# Editing a minibinder against a bacterial DUF6194 protein

The target was a bacterial DUF6194 domain-containing protein.

Target sequence: MSLQTIEQYIAEQLPNVTTLDHFGYRFFFYETDQVLPFTTIAASDNEYDKISNLDRDGVFRVNIGVSKDTYNKLFADIKTGWDYTELNRFMPHPDYAAQYFICVLNPEGEQLVKTIKFIEEAHLVAKNRFDRKQSAKMRKPE

Starting binder sequence: MKLVDEIEIKGGIEKTKEILEKTKDELLKVILEGIILFYPNDESFRNIRIKIYESEKDGQTYYVVEFYSGDKQIAYHFILKDDNGNYFLMVF

Predicted structure:
């Protein structure tokens, strides 16, 4: 249920999203950004990512590229020692914390509401990065 | 997996940015943007060898991009080539 809610929100409410579905992951990119998806949803382990034990029935992980400010507020006190198999708890992303990615498994209730808000923020962060990159190209013709 | 290219970059992040600005190779653009985004201050990335392997899964072409400092592999990225010929970095 929460997975469908999240995916419907992205599909119906967020503009300029390119969606790819590969390797047991769904990737959500802003516009033509090809390098950093603003959100991904992982529904199974693969050869390169097994940290969350996603082969448990119905378990998924949402990875969200939030702002630096949001990331720091969430994790000011605790930055390591996380159990990445734990459900319904926001954690720093195990590999992309330096890019301010957070993750949560099977968010519900209050955490599901927060998940959707973080995804909306991540989309804006990605849009702003995309817009700045496009503006820089226009300002530096050879 | 089949090795399809090998590239050496010496001169750190500034050289990587210079190559990115000049290249017309769309796959290389994604590779170099990934370096800049994920490893901008990583000293092991100052002088790297990049090995690019082509592979296929379920009819889709993808690339395994390995980054080396000397003989030590220090990172890797996956890049999917979609049906339209666009390249996407697969962040897990």
């Amino acid at each position: 249920m929460s997975l469908q809610t999240i995916e419907q929100y992205i599909a119906e409410q967020l503009p300029n999203v390119t969606t790819l579905d590969h390797f047991g992951y769904r990737f959500f990119f802003y516009e033509t950004d090809q390098v950093l998806p603003f959100t991904t949803i992982a529904a199974s382990d693969n050869e390169y990512d097994k940290i969350s034990n996603l082969d448990r029935d119905g378990v998924f992980r949402v990875n969200i590229g939030v702002s630096k400010d949001t990331y720091n507020k969430l994790f000011a006190d605790i930055k390591t020692g996380w159990d990445y198999t734990e459900l319904n708890r926001f954690m720093p992303h195990p590999d992309y914390a330096a890019q301010y990615f957070i993750c949560v498994l099977n968010p519900e209730g209050e955490q599901l509401v927060k998940t959707i808000k973080f995804i909306e923020e991540a989309h804006l962060v990605a849009k702003n990065r995309f817009d700045r990159k496009q503006s820089a190209k226009m300002r530096k013709p050879e | 997996m089949k090795l399809v290219d090998e590239i050496e970059i010496k001169g750190g992040i500034e050289k990587t940015k210079e190559i990115l600005e000049k290249t017309k190779d769309e796959l290389l653009k994604v590779i170099l943007e990934g370096i800049i985004l994920f490893y901008p201050n990583d000293e092991s990335f100052r002088n790297i060898r990049i090995k690019i392997y082509e592979s296929e899964k379920d009819g889709q072409t993808y690339y395994v991009v390995e980054f080396y400092s000397g003989d030590k592999q220090i990172a890797y990225h996956f890049i999917l080539k979609d049906d339209n010929g666009n390249y996407f970095l697969m962040v897990f």

Every structure and binding outcome here came from computation, and none was measured.

Trial 1. F88K, in the binder's fifth strand, ranked lower than the starting design, which remained the baseline. The phenylalanine had rested against target T18, L20, F29 and Q34. Lysine kept only L20 and F29 of these, while adding a hydrogen bond to the backbone of target T32. A flexible, charged chain probably covered this largely hydrophobic patch less well than a ring.

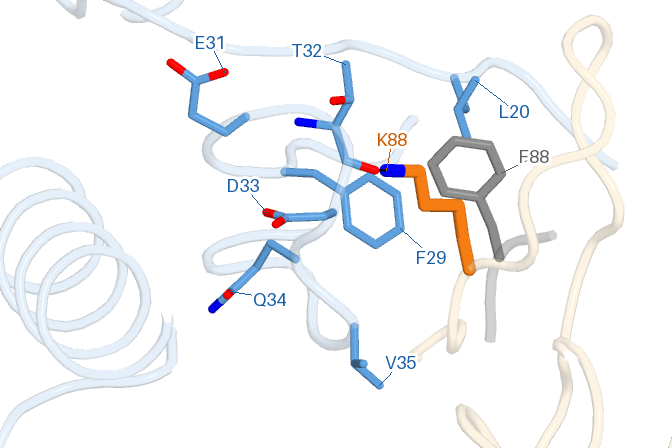
F88K beside target L20, F29, T32 and Q34, with the old side chain gray, the new one orange and target residues blue. Here and below, any dashes link polar atoms that lie close in one sampled model; the text counts only contacts that most of the models share.

Trial 2. N86Y, in the same strand, was predicted to be damaging. Both side chains only grazed target Q34, but the binder shifted. Its Y87 traded a backbone hydrogen bond to Q34 for packing, and its V30 and E33 lost their packing on target Q34 and V35. New contacts with target F23 and P37 apparently did not compensate.

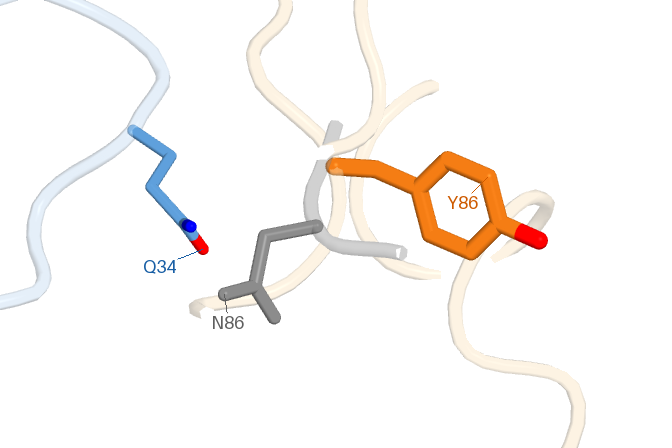
N86Y shown with target Q34.

Trial 3. F88S ranked below the baseline. Serine still touched target F29 and hydrogen-bonded to Q34, but no longer reached T18 or L20, and binder Y87 lost its backbone bond to Q34. Together with the lysine result, this suggested that a new hydrogen bond was a poor exchange for broad nonpolar coverage here.

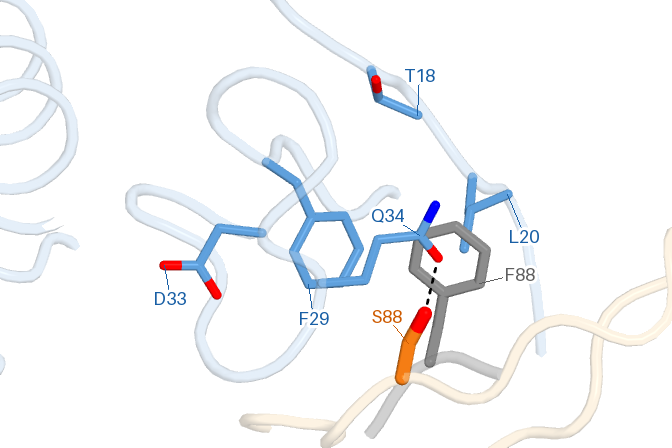
F88S among target T18, L20, F29 and Q34.

Trial 4. Y87R, also in the fifth strand, ranked lower. Tyrosine had bonded to target Q34 through its backbone, whereas arginine hardly met that residue, and binder F92 lost contact with target F23 and F27. The aromatic ring may have helped indirectly, by holding the binder's last strand in position.

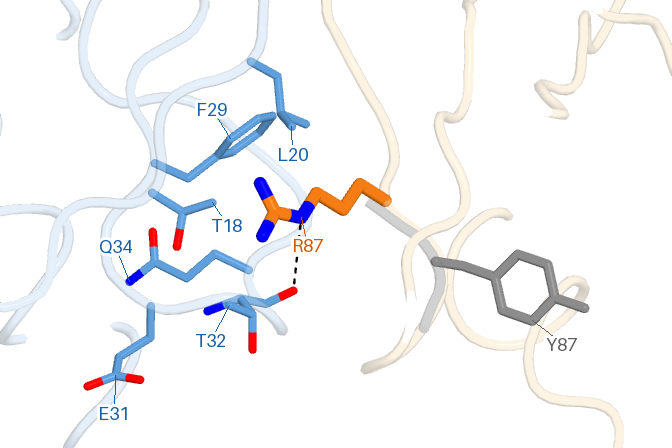
Y87R near target F29, E31, T32 and Q34, with the old binder overlaid on the new pose.

Trial 5. L37V, in the binder's second helix, ranked higher and became the baseline. Leucine had lain against target L36, and valine met both V35 and L36. A backbone hydrogen bond to target Q99 passed from this position to binder F38, while binder Y76 gained a bond to the backbone of target Y48. Although a few contacts elsewhere were lost, the shorter side chain may have seated the helix better against the target's nonpolar loop.

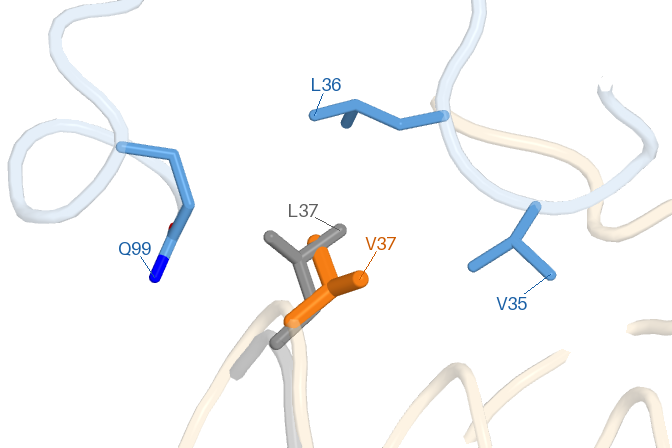
L37V alongside target V35, L36 and Q99.

Trial 6. Y87Q was predicted to be severely damaging. Glutamine preserved the backbone hydrogen bond to target Q34, so the local contact did not explain the drop. Farther away, binder V91 lost a backbone bond to target T40, and binder Q60 left target H22. As with arginine, removing the ring may have weakened the strand's support.

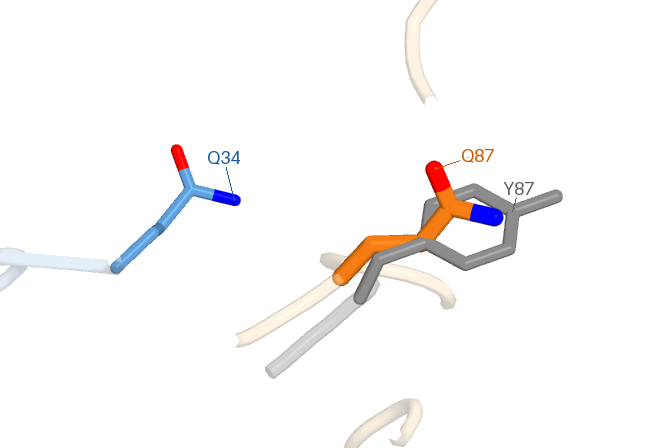
Y87Q shown with target Q34.

Trial 7. V91I, in the binder's C-terminal tail, was predicted to be advantageous and joined L37V in the baseline. Isoleucine retained valine's packing against target P37 and Y96 and its backbone bond to T40, and also reached F101. With no other contact changes, the extra carbon most likely helped by filling a hydrophobic pocket more completely.

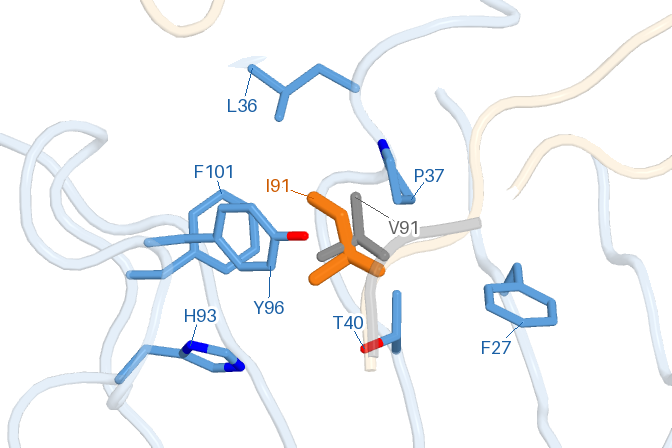
V91I among target P37, T40, Y96 and F101.

Trial 8. With V30Y in the second helix, the design ranked lower. Valine had only brushed target Q34 and V35, while tyrosine pressed against both and hydrogen-bonded to the Q34 backbone. These added contacts did not account for the result, although accommodating the bulky ring may have carried a cost.

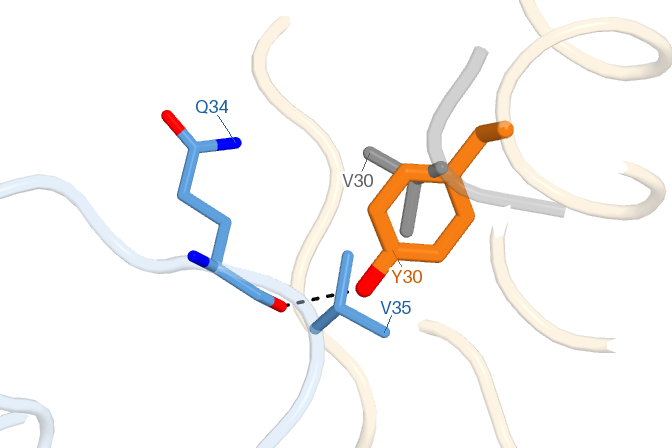
V30Y beside target Q34 and V35.

Trial 9. E66R, in the third strand, was predicted to be tolerated, ranking about level with the baseline, and was not carried forward. Neither glutamate nor arginine made lasting contact with the target, which probably explained why reversing the charge mattered so little.

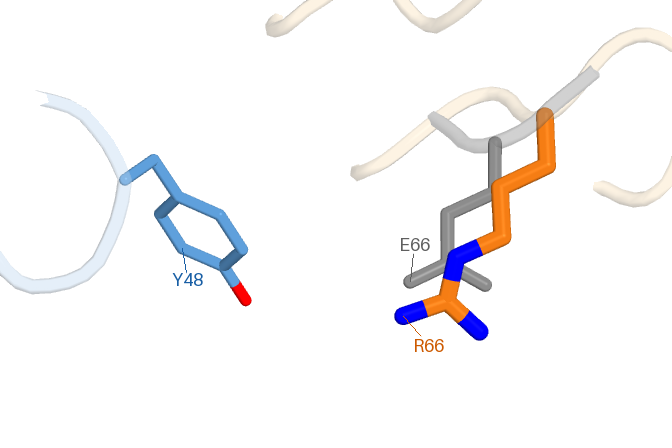
E66R shown with target Y48.

Trial 10. K57V, in the second strand, ranked lower. Both residues leaned on target F23, so the contacts offered no clear cause. Lysine has a long hydrocarbon stem beneath its charge, which may have suited the aromatic ring better than a short, branched side chain.

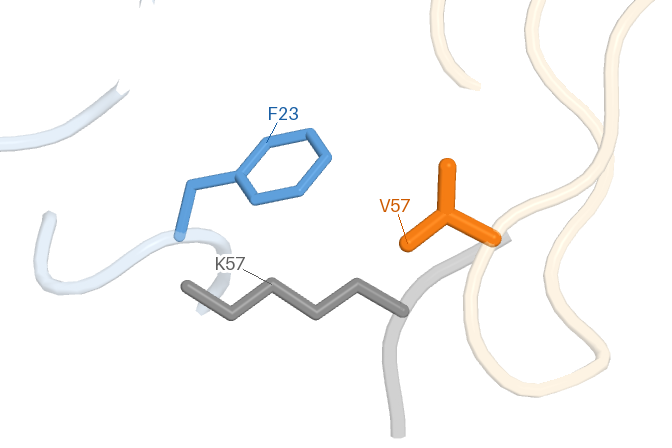
K57V next to target F23.

Trial 11. At the binder's N-terminus, M1I was predicted to be damaging. Methionine had made glancing contact with target Y48, and isoleucine had no consistent partner on the target. So small a change at the interface left the outcome largely unexplained.

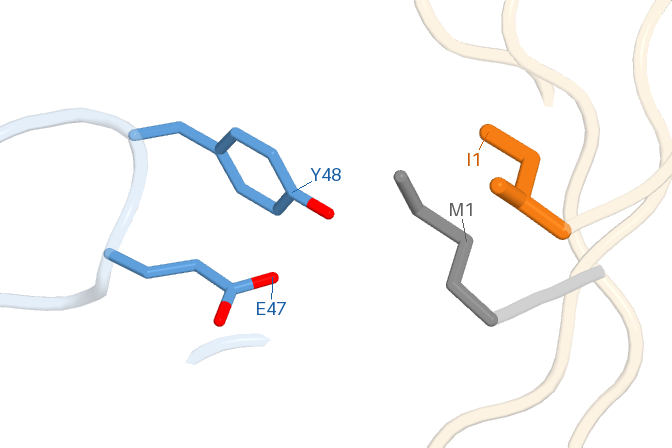
M1I shown with target E47 and Y48.

Trial 12. L80M, in the fourth strand, ranked about the same as the baseline and was not adopted. Methionine lay against target H22 and F23 as leucine had, and binder Q60 gained a hydrogen bond to H22. The two similarly sized nonpolar side chains seemed interchangeable here.

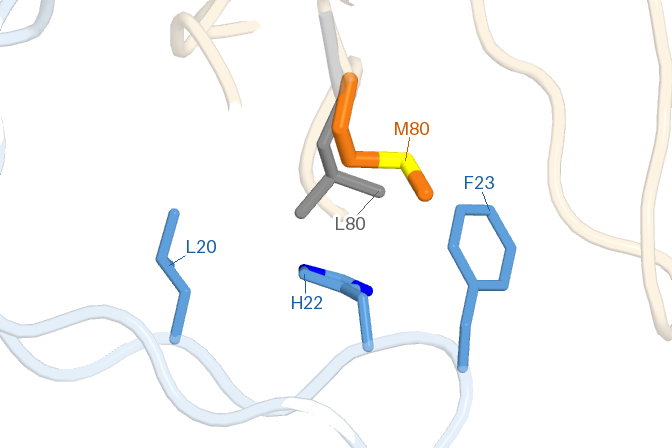
L80M alongside target L20, H22 and F23.

Trial 13. K57I ranked below the baseline. Isoleucine kept lysine's contact with target F23, as valine had, so again no lost partner explained the result. Both replacements branch close to the backbone and lack a charge, suggesting that lysine's reach, flexibility or charge mattered more than added hydrophobicity.

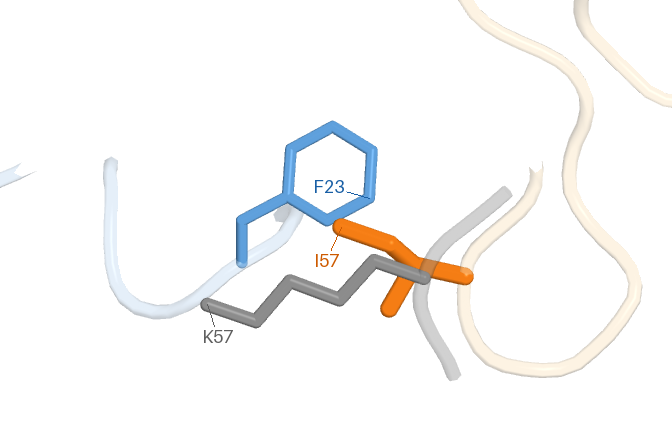
K57I next to target F23.

Trial 14. F78I, in the fourth strand, ranked higher and was added to the baseline. Phenylalanine had contacted target Y48, whereas isoleucine touched both Y48 and F23. In exchange, binder L80 left target F23, binder V37 left target L36, and binder F38 lost its backbone bond to target Q99. Fitting a compact side chain against both aromatic rings apparently outweighed those losses.

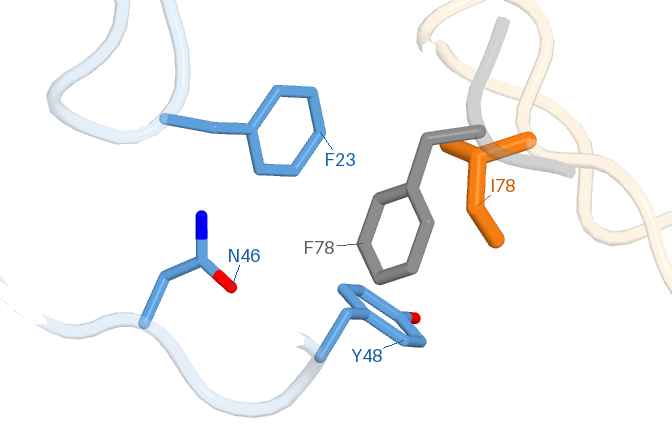
F78I among target F23, N46 and Y48.

Trial 15. L80S was predicted to be damaging. Serine replaced leucine's packing against target H22 with a hydrogen bond. Despite new contacts nearby, binder I78 lost target F23 and binder I91 lost target F101, the very partners those isoleucines had added. Since methionine had been tolerated, position 80 probably needed nonpolar bulk.

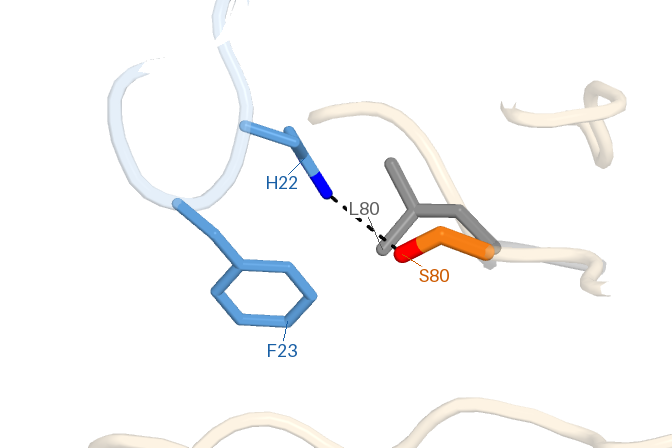
L80S beside target H22 and F23.

Trial 16. K57V, now made on the baseline containing F78I, ranked far lower. Valine again preserved the contact with target F23, leaving the size of the drop unexplained. The edit fared worse than in trial 10, hinting that the rearranged packing around F23 depended more on the lysine.

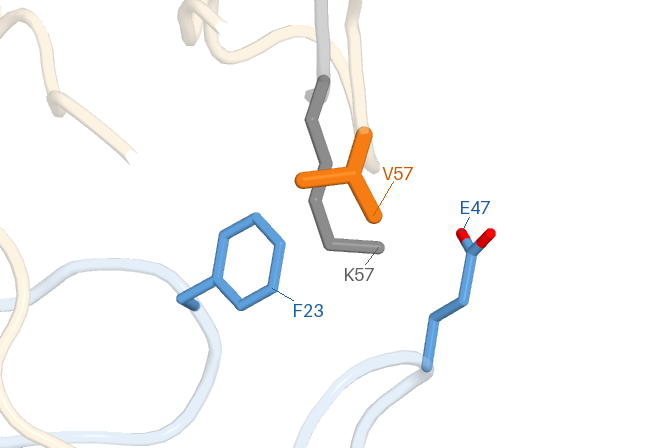
K57V shown with target F23 and E47.

The best design overall came from trial 14 and carried L37V/F78I/V91I. It ranked far higher than the starting design, and its interface was predicted with confidence.

Final binder sequence: MKLVDEIEIKGGIEKTKEILEKTKDELLKVILEGIIVFYPNDESFRNIRIKIYESEKDGQTYYVVEFYSGDKQIAYHIILKDDNGNYFLMIF

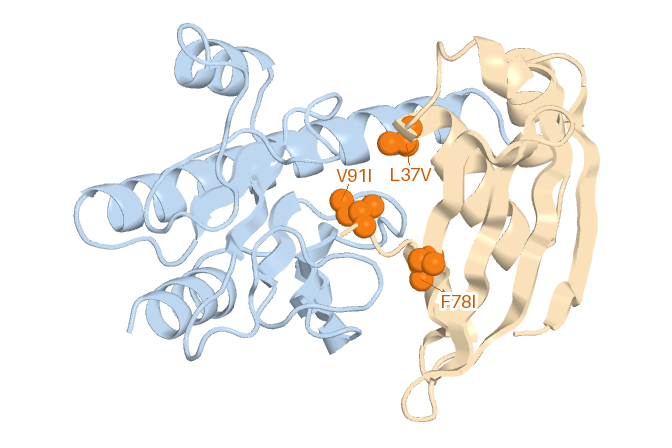
The final complex, with the target pale blue, the binder pale orange and the L37V/F78I/V91I side chains as orange spheres.

The predictions favored a binder whose last strand and tail combined backbone hydrogen bonds with hydrophobic packing. Binder Y87 and L89 bonded through their backbones to target Q34, and F88 covered the patch around target L20 and F29. Aromatic residues fared best at both 87 and 88, while isoleucine at 91 reached target P37, Y96 and F101. Binder M90 and F92 lay against the aromatic surface around target F23 and F27, though neither was edited.

Around that core, the predictions preferred compact nonpolar side chains: valine at binder position 37 against target V35, isoleucine at 78 against target F23 and Y48, and leucine or methionine at 80 against target H22. Lysine remained the preferred residue at 57. The binder's second helix also supplied F38, against target L36, Y96 and Q99, and a salt bridge from E33 to target K133, both untested.

The predictions argued against polar or charged replacements at binder positions 80, 87 and 88, valine or isoleucine at 57, tyrosine at 30 or 86, and isoleucine at 1. Broadly, they favored adjusting the size of an existing hydrophobic side chain over trading its packing for a hydrogen bond.